Scientist: The target is a helix-turn-helix protein from Paenibacillus: MTISKREEWTRKLKRKAFKYKWAKLYIACEEINMIWKEPHVEEFREMWKAGLSIREIAEYFDRGTDEVMILAMDQAKQKLIKSRPGGVWGV

The starting minibinder is: SSEEEWKKDLLILMIEFALLKLREELEESGEFDENAPTYQELLSYLEAIMNATSLEEAIRIYNEFMDELEENYPELAEKLKEIFSEFVKVVKS

Structure prediction before any mutation:
Amino acid sequence: MTISKREEWTRKLKRKAFKYKWAKLYIACEEINMIWKEPHVEEFREMWKAGLSIREIAEYFDRGTDEVMILAMDQAKQKLIKSRPGGVWGV
Amino acid sequence: SSEEEWKKDLLILMIEFALLKLREELEESGEFDENAPTYQELLSYLEAIMNATSLEEAIRIYNEFMDELEENYPELAEKLKEIFSEFVKVVKS
């Protein structure tokens, strides 16, 4: 299958527009899973109170640090957790 | 004042989230230096917001942090602004 030179050039221009070094216009969608089972949210709160780092919590659940941090911000918004000594890095 | 305290806690978490993600990206690229002046300046906002005595001061410190982050790491700052947008609305409501 052969595409025309004009079509090839058009495809290159589209890829170049996505690859600008300041490319804040479009970044490939990073998939963030917002869904948590309620028992896992309860475990998250226990780990947060116990001082586990966000990285440790993410490893336990096999989830991304982004996903755990969004959960943490949601739980803080609902007044179910507070900032803690050591913050996201834990103790 | 308890409503202002939890809003301040939320802003603190947002700064911490940004610093965590910044460190992760720099470590992934092999560029992380905990002593780098730009990193230390961004980290200082965490101490500043923890010591803020009003929600208005905490919001100002958060905004300055995000402006500084955007100046030095514009791609990360834009991503985080999208994630933070709903939480910022809650804090400012």

Colleague: Every structure and change in binding here comes from computation, not from measurement.

Scientist: What does p.Leu10Phe do in the binder?

Colleague: Computed binding goes down sharply. Leu10, in the binder's first helix, rests on the target's Met73. Phenylalanine keeps that contact and also reaches Ala76 and Lys77. The added contacts don't explain the loss, though a rigid ring may be too bulky here. The starting design remains the running best.

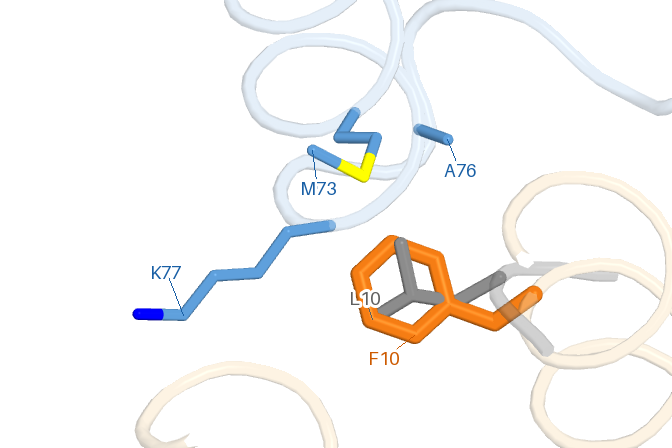
The binder's p.Leu10Phe beside target Met73, Ala76 and Lys77, with the old side chain gray, the new one orange and target residues blue. Dashes in these pictures mark polar contacts in a single prediction; the text goes by what most predictions agree on, which may be fewer bonds.

Scientist: What about p.Leu10Glu, p.Leu13Tyr and p.Phe17Met together?

Colleague: The modelled interface deteriorates badly, and no reliable pose emerges. The original residues form a greasy stripe along the first helix. All touch the target's Met73, while Leu13 also meets Trp48, and Phe17 meets Met69 and Ile70. Adding a charge and reshaping the stripe probably spoils that fit, but no single mutation can be blamed.

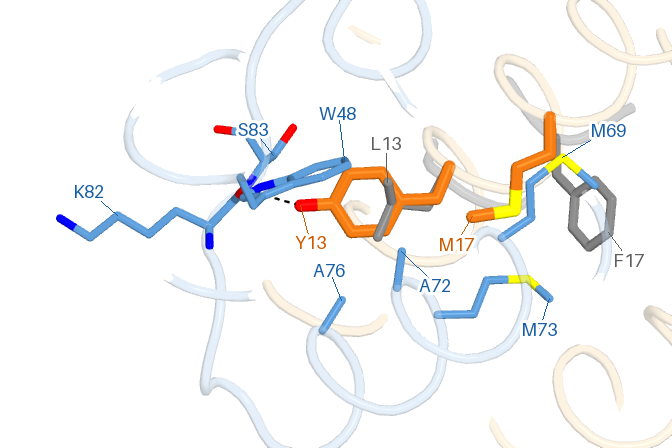
The binder's p.Leu13Tyr and p.Phe17Met near target Trp48, Met69 and Met73.

Scientist: And p.Phe17Lys with p.Glu75Val?

Colleague: This mutant is predicted to bind far more weakly, and its placement is uncertain. Glu75, in the binder's fourth helix, only grazes the target's Ala23 and Lys24. The likelier culprit is position 17, where lysine would bring a charge against the target's nonpolar Met69, Ile70 and Met73.

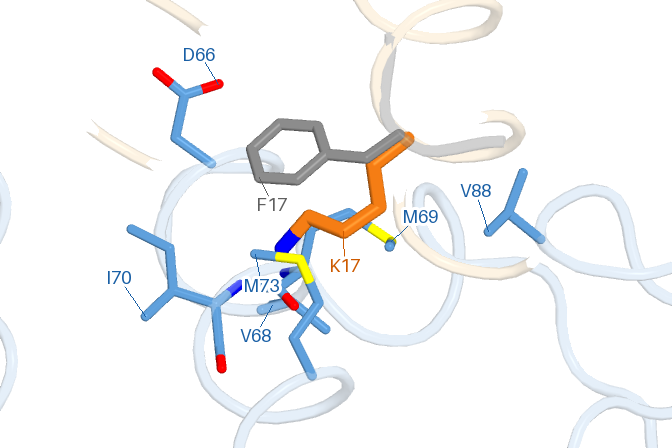
The binder's p.Phe17Lys, overlaid on the earlier design's pose, near target Met69, Ile70 and Met73.

Scientist: How does the combination of p.Asp9Asn, p.Leu10Gly, p.Leu20Phe and p.Glu75Ala fare?

Colleague: There is a large drop in computed binding. Asn9 still hydrogen-bonds to the target's Ser83, but Gly10 gives up Met73, and Ala75 makes no lasting contact. Position 20 trades the target's Ile54 and Met69 for Arg55, Thr65, Val88 and Trp89. Glycine tends to destabilize helices and the larger ring may not fit where leucine does, so either could contribute.

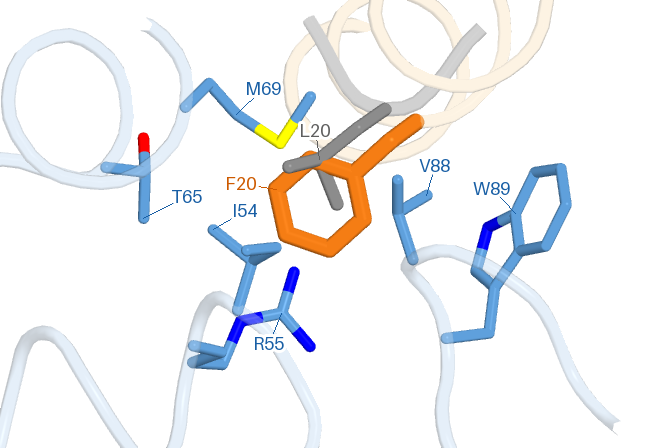
The binder's p.Leu20Phe among target Ile54, Arg55, Thr65, Met69, Val88 and Trp89.

Scientist: What happens with p.Leu13Trp, p.Phe17Gln, p.Glu75Asp and p.Glu78Lys?

Colleague: Predicted binding is much weaker, with no dependable pose. The binder's positions 75 and 78 have little or no target contact to lose. Suspicion falls on the stripe, where tryptophan may crowd the target's Trp48 and Met73, and polar glutamine is a poor substitute for a ring lying on methionines.

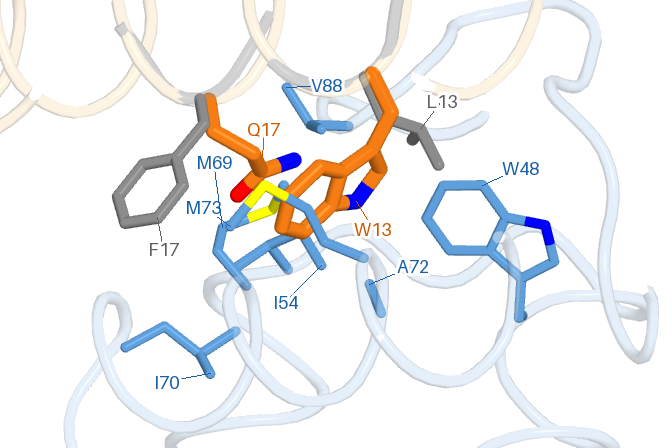
The binder's p.Leu13Trp and p.Phe17Gln, overlaid on the earlier design's pose, near target Trp48, Met69, Ile70 and Met73.

Scientist: Take p.Phe17Met, p.Lys21Tyr, p.Glu70Lys and p.Glu75Tyr.

Colleague: The modelled interface deteriorates severely, and the binder cannot be placed with confidence. Tyrosine cannot reproduce Lys21's salt bridge to the target's Asp66, and methionine, though hydrophobic, lacks Phe17's flat, rigid face. The binder's Glu70 and Glu75 contribute little directly. Phe17 may need its shape as well as its greasiness, but it has not been changed alone.

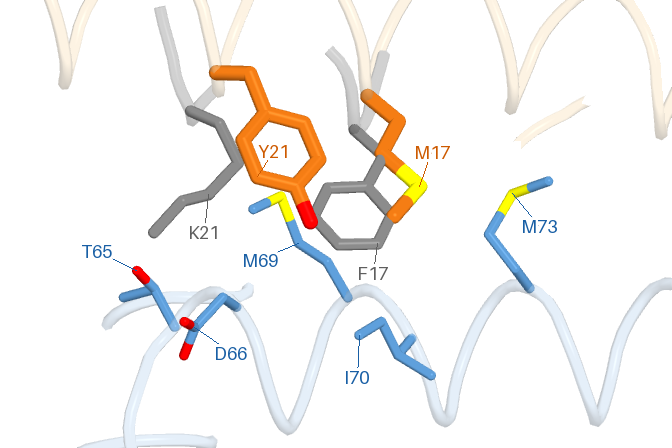
The binder's p.Phe17Met and p.Lys21Tyr near target Asp66, Met69, Ile70 and Met73.

Scientist: What does p.Leu46Phe do by itself?

Colleague: It is predicted to bind more weakly, so the starting design still stands. Either side chain, in the binder's second helix, lies against Trp89 in a target loop. The binder's Leu43 now touches that tryptophan while Glu16 loses it, and Asp9 and Ile12 gain contacts with the target's Lys82 and Ser83. These shifts offer no clear cause.

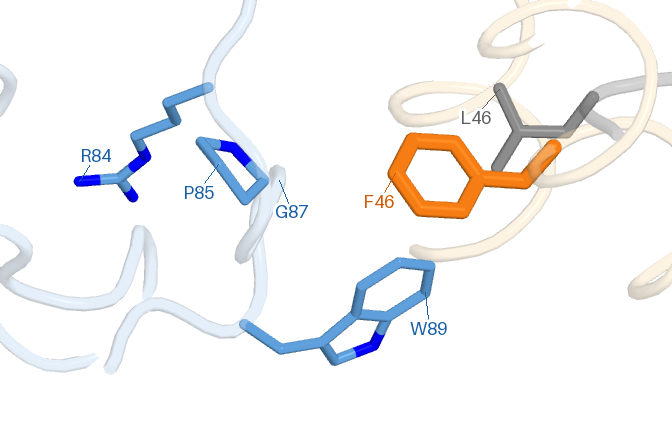
The binder's p.Leu46Phe near target Pro85, Gly87 and Trp89.

Scientist: How about p.Glu3Asp with p.Lys79Arg?

Colleague: Computed binding goes up, and this becomes the running best. Glu3 has no steady partner, whereas Asp3 forms a salt bridge with the target's Lys79. The binder's own Lys79, in its fourth helix, loses its bridges to the target's Glu30 and Asp66 on becoming arginine, so those appear dispensable. The binder's Asp9 and Ile12 also settle against target Lys82 and Ser83. Neither mutation can take sole credit.

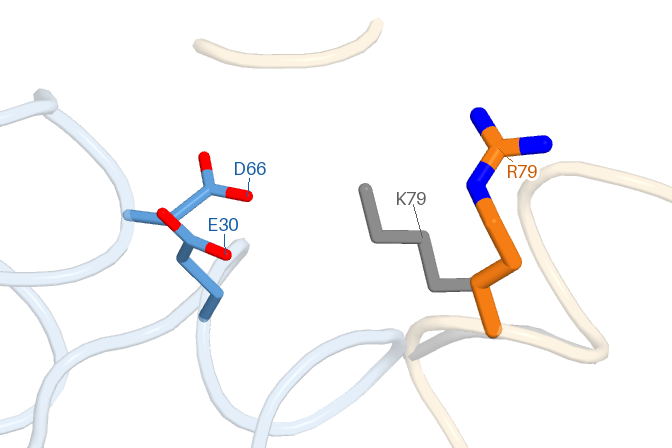
The binder's p.Lys79Arg near target Glu30 and Asp66.

Scientist: On that background, what about p.Asp9Asn, p.Leu10Ile and p.Leu19Met?

Colleague: Predicted binding is essentially unchanged, and the mutations are not kept. Asn9 retains the contacts with the target's Lys82 and Ser83 and adds hydrogen bonds to the backbone of Ile81 and Ser83. Ile10 shifts from target Met73 to Ala76 and Lys77, while Met19 lies on Trp89 as leucine does. These conservative swaps seem tolerated, unless gains and losses cancel.

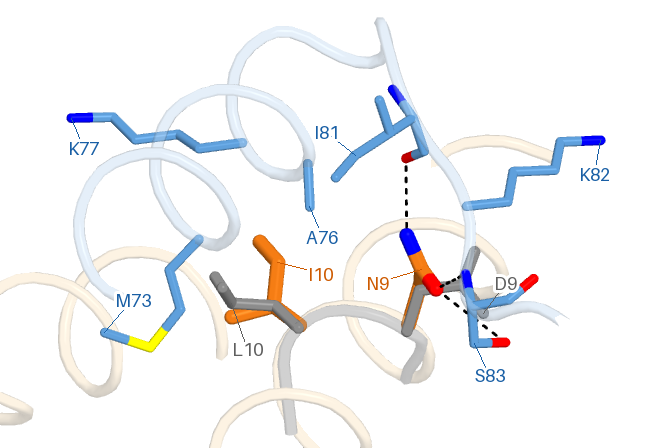
The binder's p.Asp9Asn and p.Leu10Ile near target Met73, Ala76, Lys77, Lys82 and Ser83.

Scientist: And p.Arg23Gln alone?

Colleague: The modelled interface improves, so Gln23 joins the running best. Arginine at this spot in the first helix has no stable partner, but glutamine hydrogen-bonds to the target's Trp89. That bond plausibly helps, as might removing a positive charge near the target's Arg55. The gain comes despite the binder's Glu16 losing its contact with Trp89.

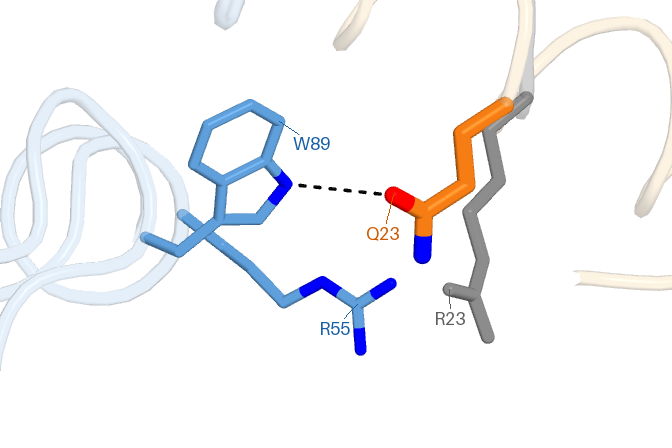
The binder's p.Arg23Gln near target Arg55 and Trp89.

Scientist: What comes of p.Ser2Asp?

Colleague: Computed binding stays about level, and the running best keeps its serine. Neither residue, at the very start of the binder's first helix, holds a contact with the target, so the added charge has no partner in this mutant.

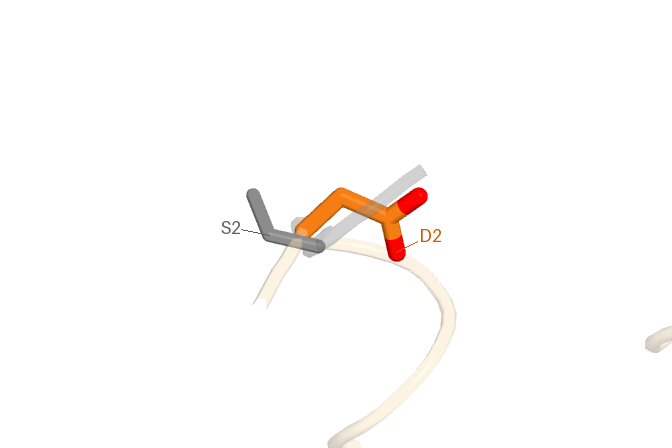
The binder's p.Ser2Asp, with no target residue close enough to draw.

Scientist: Consider p.Glu16Arg, p.Leu20Gln and p.Glu24Ala.

Colleague: The mutant is predicted to bind much more weakly and has no trustworthy pose. In the running best, Glu16 lies along the target's Gly87 and Val88 and hydrogen-bonds to Val88's backbone. Leu20 sits on target Ile54, and Glu24 hydrogen-bonds to Thr65. A charge reversal, a polar replacement and a truncation probably disrupt that stretch together, outweighing any relief from removing Glu24's charge near the target's Asp66.

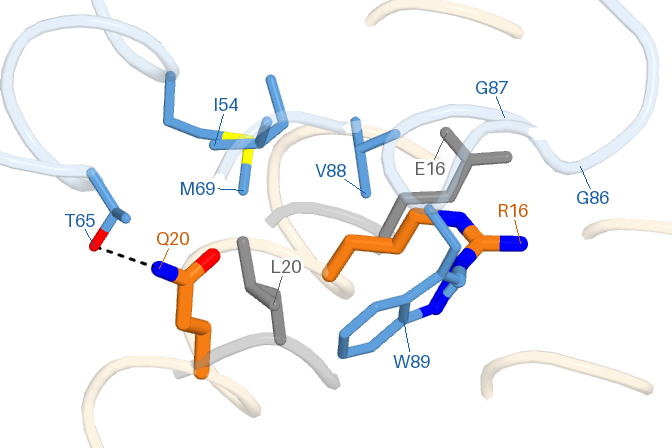
The binder's p.Glu16Arg and p.Leu20Gln near target Ile54, Gly87, Val88 and Trp89.

Scientist: What about p.Asp9Glu, p.Phe17Tyr, p.Glu27Arg and p.Phe87Met?

Colleague: Computed binding falls steeply. Tyr17 gains a hydrogen bond to the target's Asp66 but no longer touches Met73, and Arg27 forfeits the salt bridge to the target's Arg55. Glu9 keeps target Ser83 but loses Lys82, while Met87 preserves the contacts with Met73 and Lys77. The lost hydrophobic packing and the charge reversal are both plausible causes.

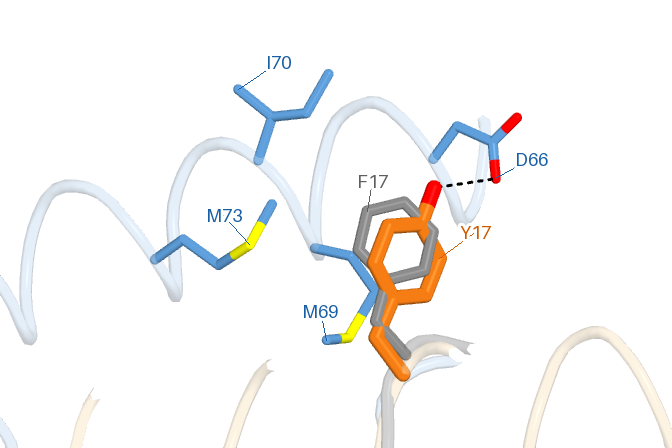
The binder's p.Phe17Tyr near target Asp66, Met69, Ile70 and Met73.

Scientist: What does p.Leu13Ala do on its own?

Colleague: The modelled interface deteriorates drastically, leaving no convincing pose. Leu13 reaches the target's Trp48, and alanine is presumably too short to fill that space. This mutant isolates the position's importance. Since tyrosine and tryptophan also appear in much weaker predicted binders, the site may call for a medium-sized hydrophobic side chain.

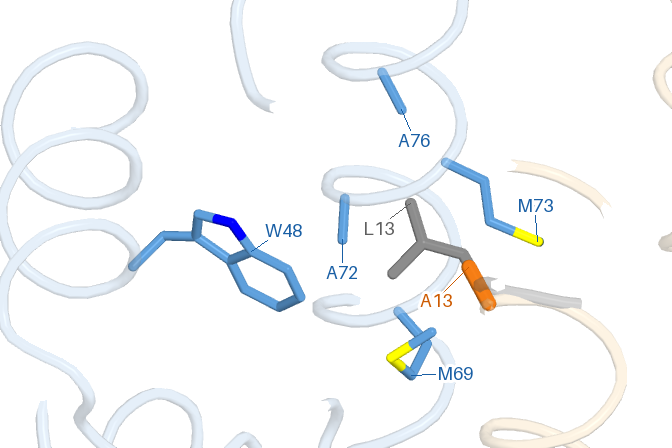
The binder's p.Leu13Ala near target Trp48, Met69, Ala72 and Met73.

Scientist: And p.Leu13Glu, p.Phe17Lys and p.Phe87Met together?

Colleague: Predicted binding is far weaker, and the binding arrangement is unresolved. Leu13 and Phe17 cover the target's Trp48, Met69 and Met73, and charged replacements would have to shed water to lie there. That seems likelier to matter than swapping Phe87 for methionine beside target Met73 and Lys77, though the effects cannot be separated.

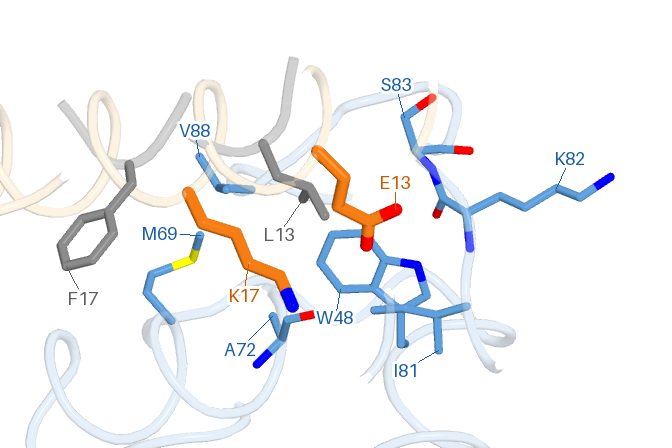
The binder's p.Phe17Lys and p.Leu13Glu, overlaid on the earlier design's pose, near target Trp48, Met69 and Ala72.

Scientist: How do p.Ser2Asp, p.Leu10Ile and p.Tyr39Trp fare?

Colleague: This mutant is predicted to bind more tightly, and all three enter the running best. Tyr39, in the second helix, only brushes the target's Trp89, whereas the larger Trp39 packs against it. Ile10 again moves to target Ala76 and Lys77, and the binder's Met14 picks up Met73. Asp2 still has no partner. Because Asp2 and Ile10 each appear in earlier neutral mutants, Trp39 is the likeliest contributor, although it is not isolated.

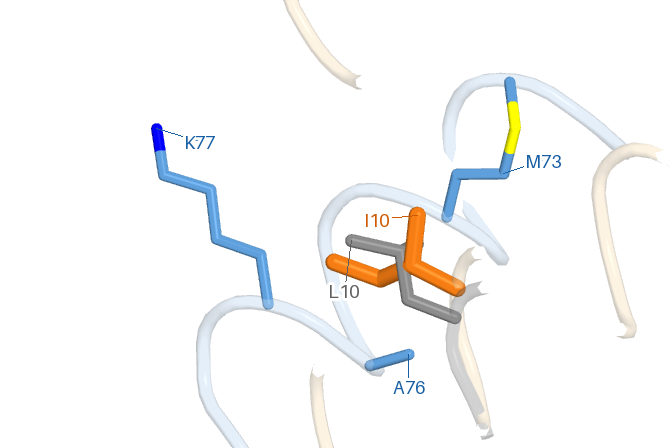
The binder's p.Leu10Ile near target Met73, Ala76 and Lys77.

Scientist: What about p.Trp6Met, p.Lys21Gln, p.Ala36Leu and p.Phe87Trp?

Colleague: Computed binding goes up, and all four are carried forward. Phe87, in the fourth helix, touches only the target's Met73 at this stage, while tryptophan spans Met73, Asp74 and Lys77. Met6 keeps the contacts with target Lys77 and Lys79. Gln21 exchanges the salt bridge to target Asp66 for a hydrogen bond to Thr65, and Leu36, in a binder loop, stays clear of the target. The binder's Asp2 now pairs with target Lys79. The broader ring may help, but the credit cannot be divided.

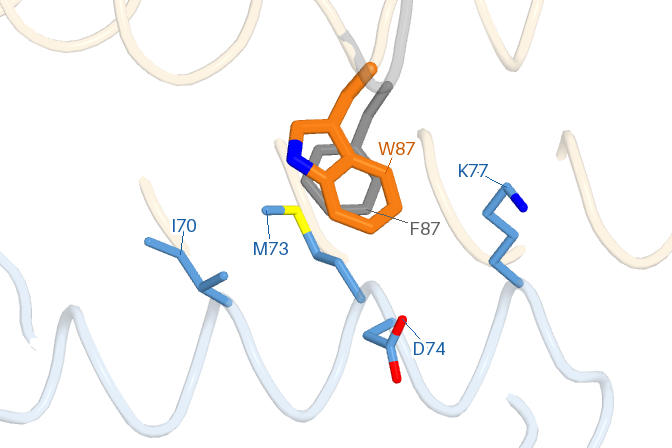
The binder's p.Phe87Trp near target Ile70, Met73, Asp74 and Lys77.

Scientist: Which design is best overall?

Colleague: That one. It is predicted to bind far more tightly than the start, with a confidently modelled interface. Its sequence is: SDDEEMKKDILILMIEFALLQLQEELEESGEFDENLPTWQELLSYLEAIMNATSLEEAIRIYNEFMDELEENYPELAERLKEIFSEWVKVVKS

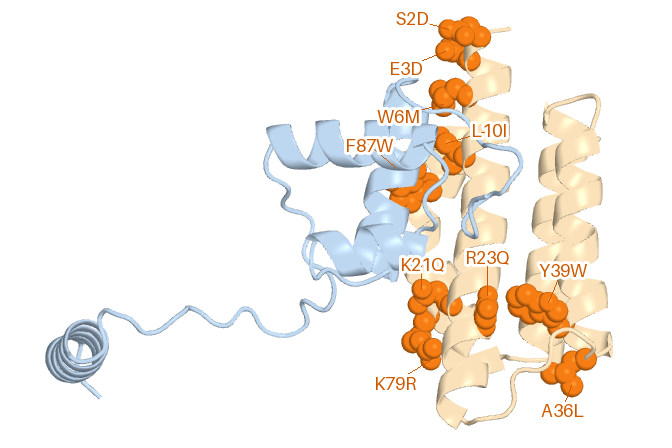
The whole final complex, with the target pale blue, the binder pale orange and side chains that differ from the start as orange spheres.

Scientist: So what does this target want from a binder?

Colleague: The predictions favor a closely fitted hydrophobic core over the target's Trp48, Ile54, Met69, Ile70 and Met73. That means leucine at binder positions 13 and 20, phenylalanine at 17, and isoleucine or leucine at 10. The evidence is most direct for Leu13, since Phe17 and Leu20 change only alongside other residues. The binder's Ile83, Phe84 and Trp87 extend this cover from the fourth helix.

The target's Trp89 offers another anchor, surrounded by the binder's Leu19, Trp39, Leu43 and Leu46 and hydrogen-bonded by Gln23. Around the edges, the favored design places acids at positions 2, 3, 5 and 27, facing the target's Lys79, Lys82 and Arg55. It also keeps Glu16 along target Gly87 and Val88, and pairs Asp9 with target Ser83, and Gln21 and Glu24 with Thr65.

The predictions argue against charged or polar residues in the core, shrinking or enlarging Leu13, and phenylalanine at 10 or 46. Reversing the charge of Glu16 or Glu27 also looks risky, and extra contacts alone do not ensure tighter predicted binding.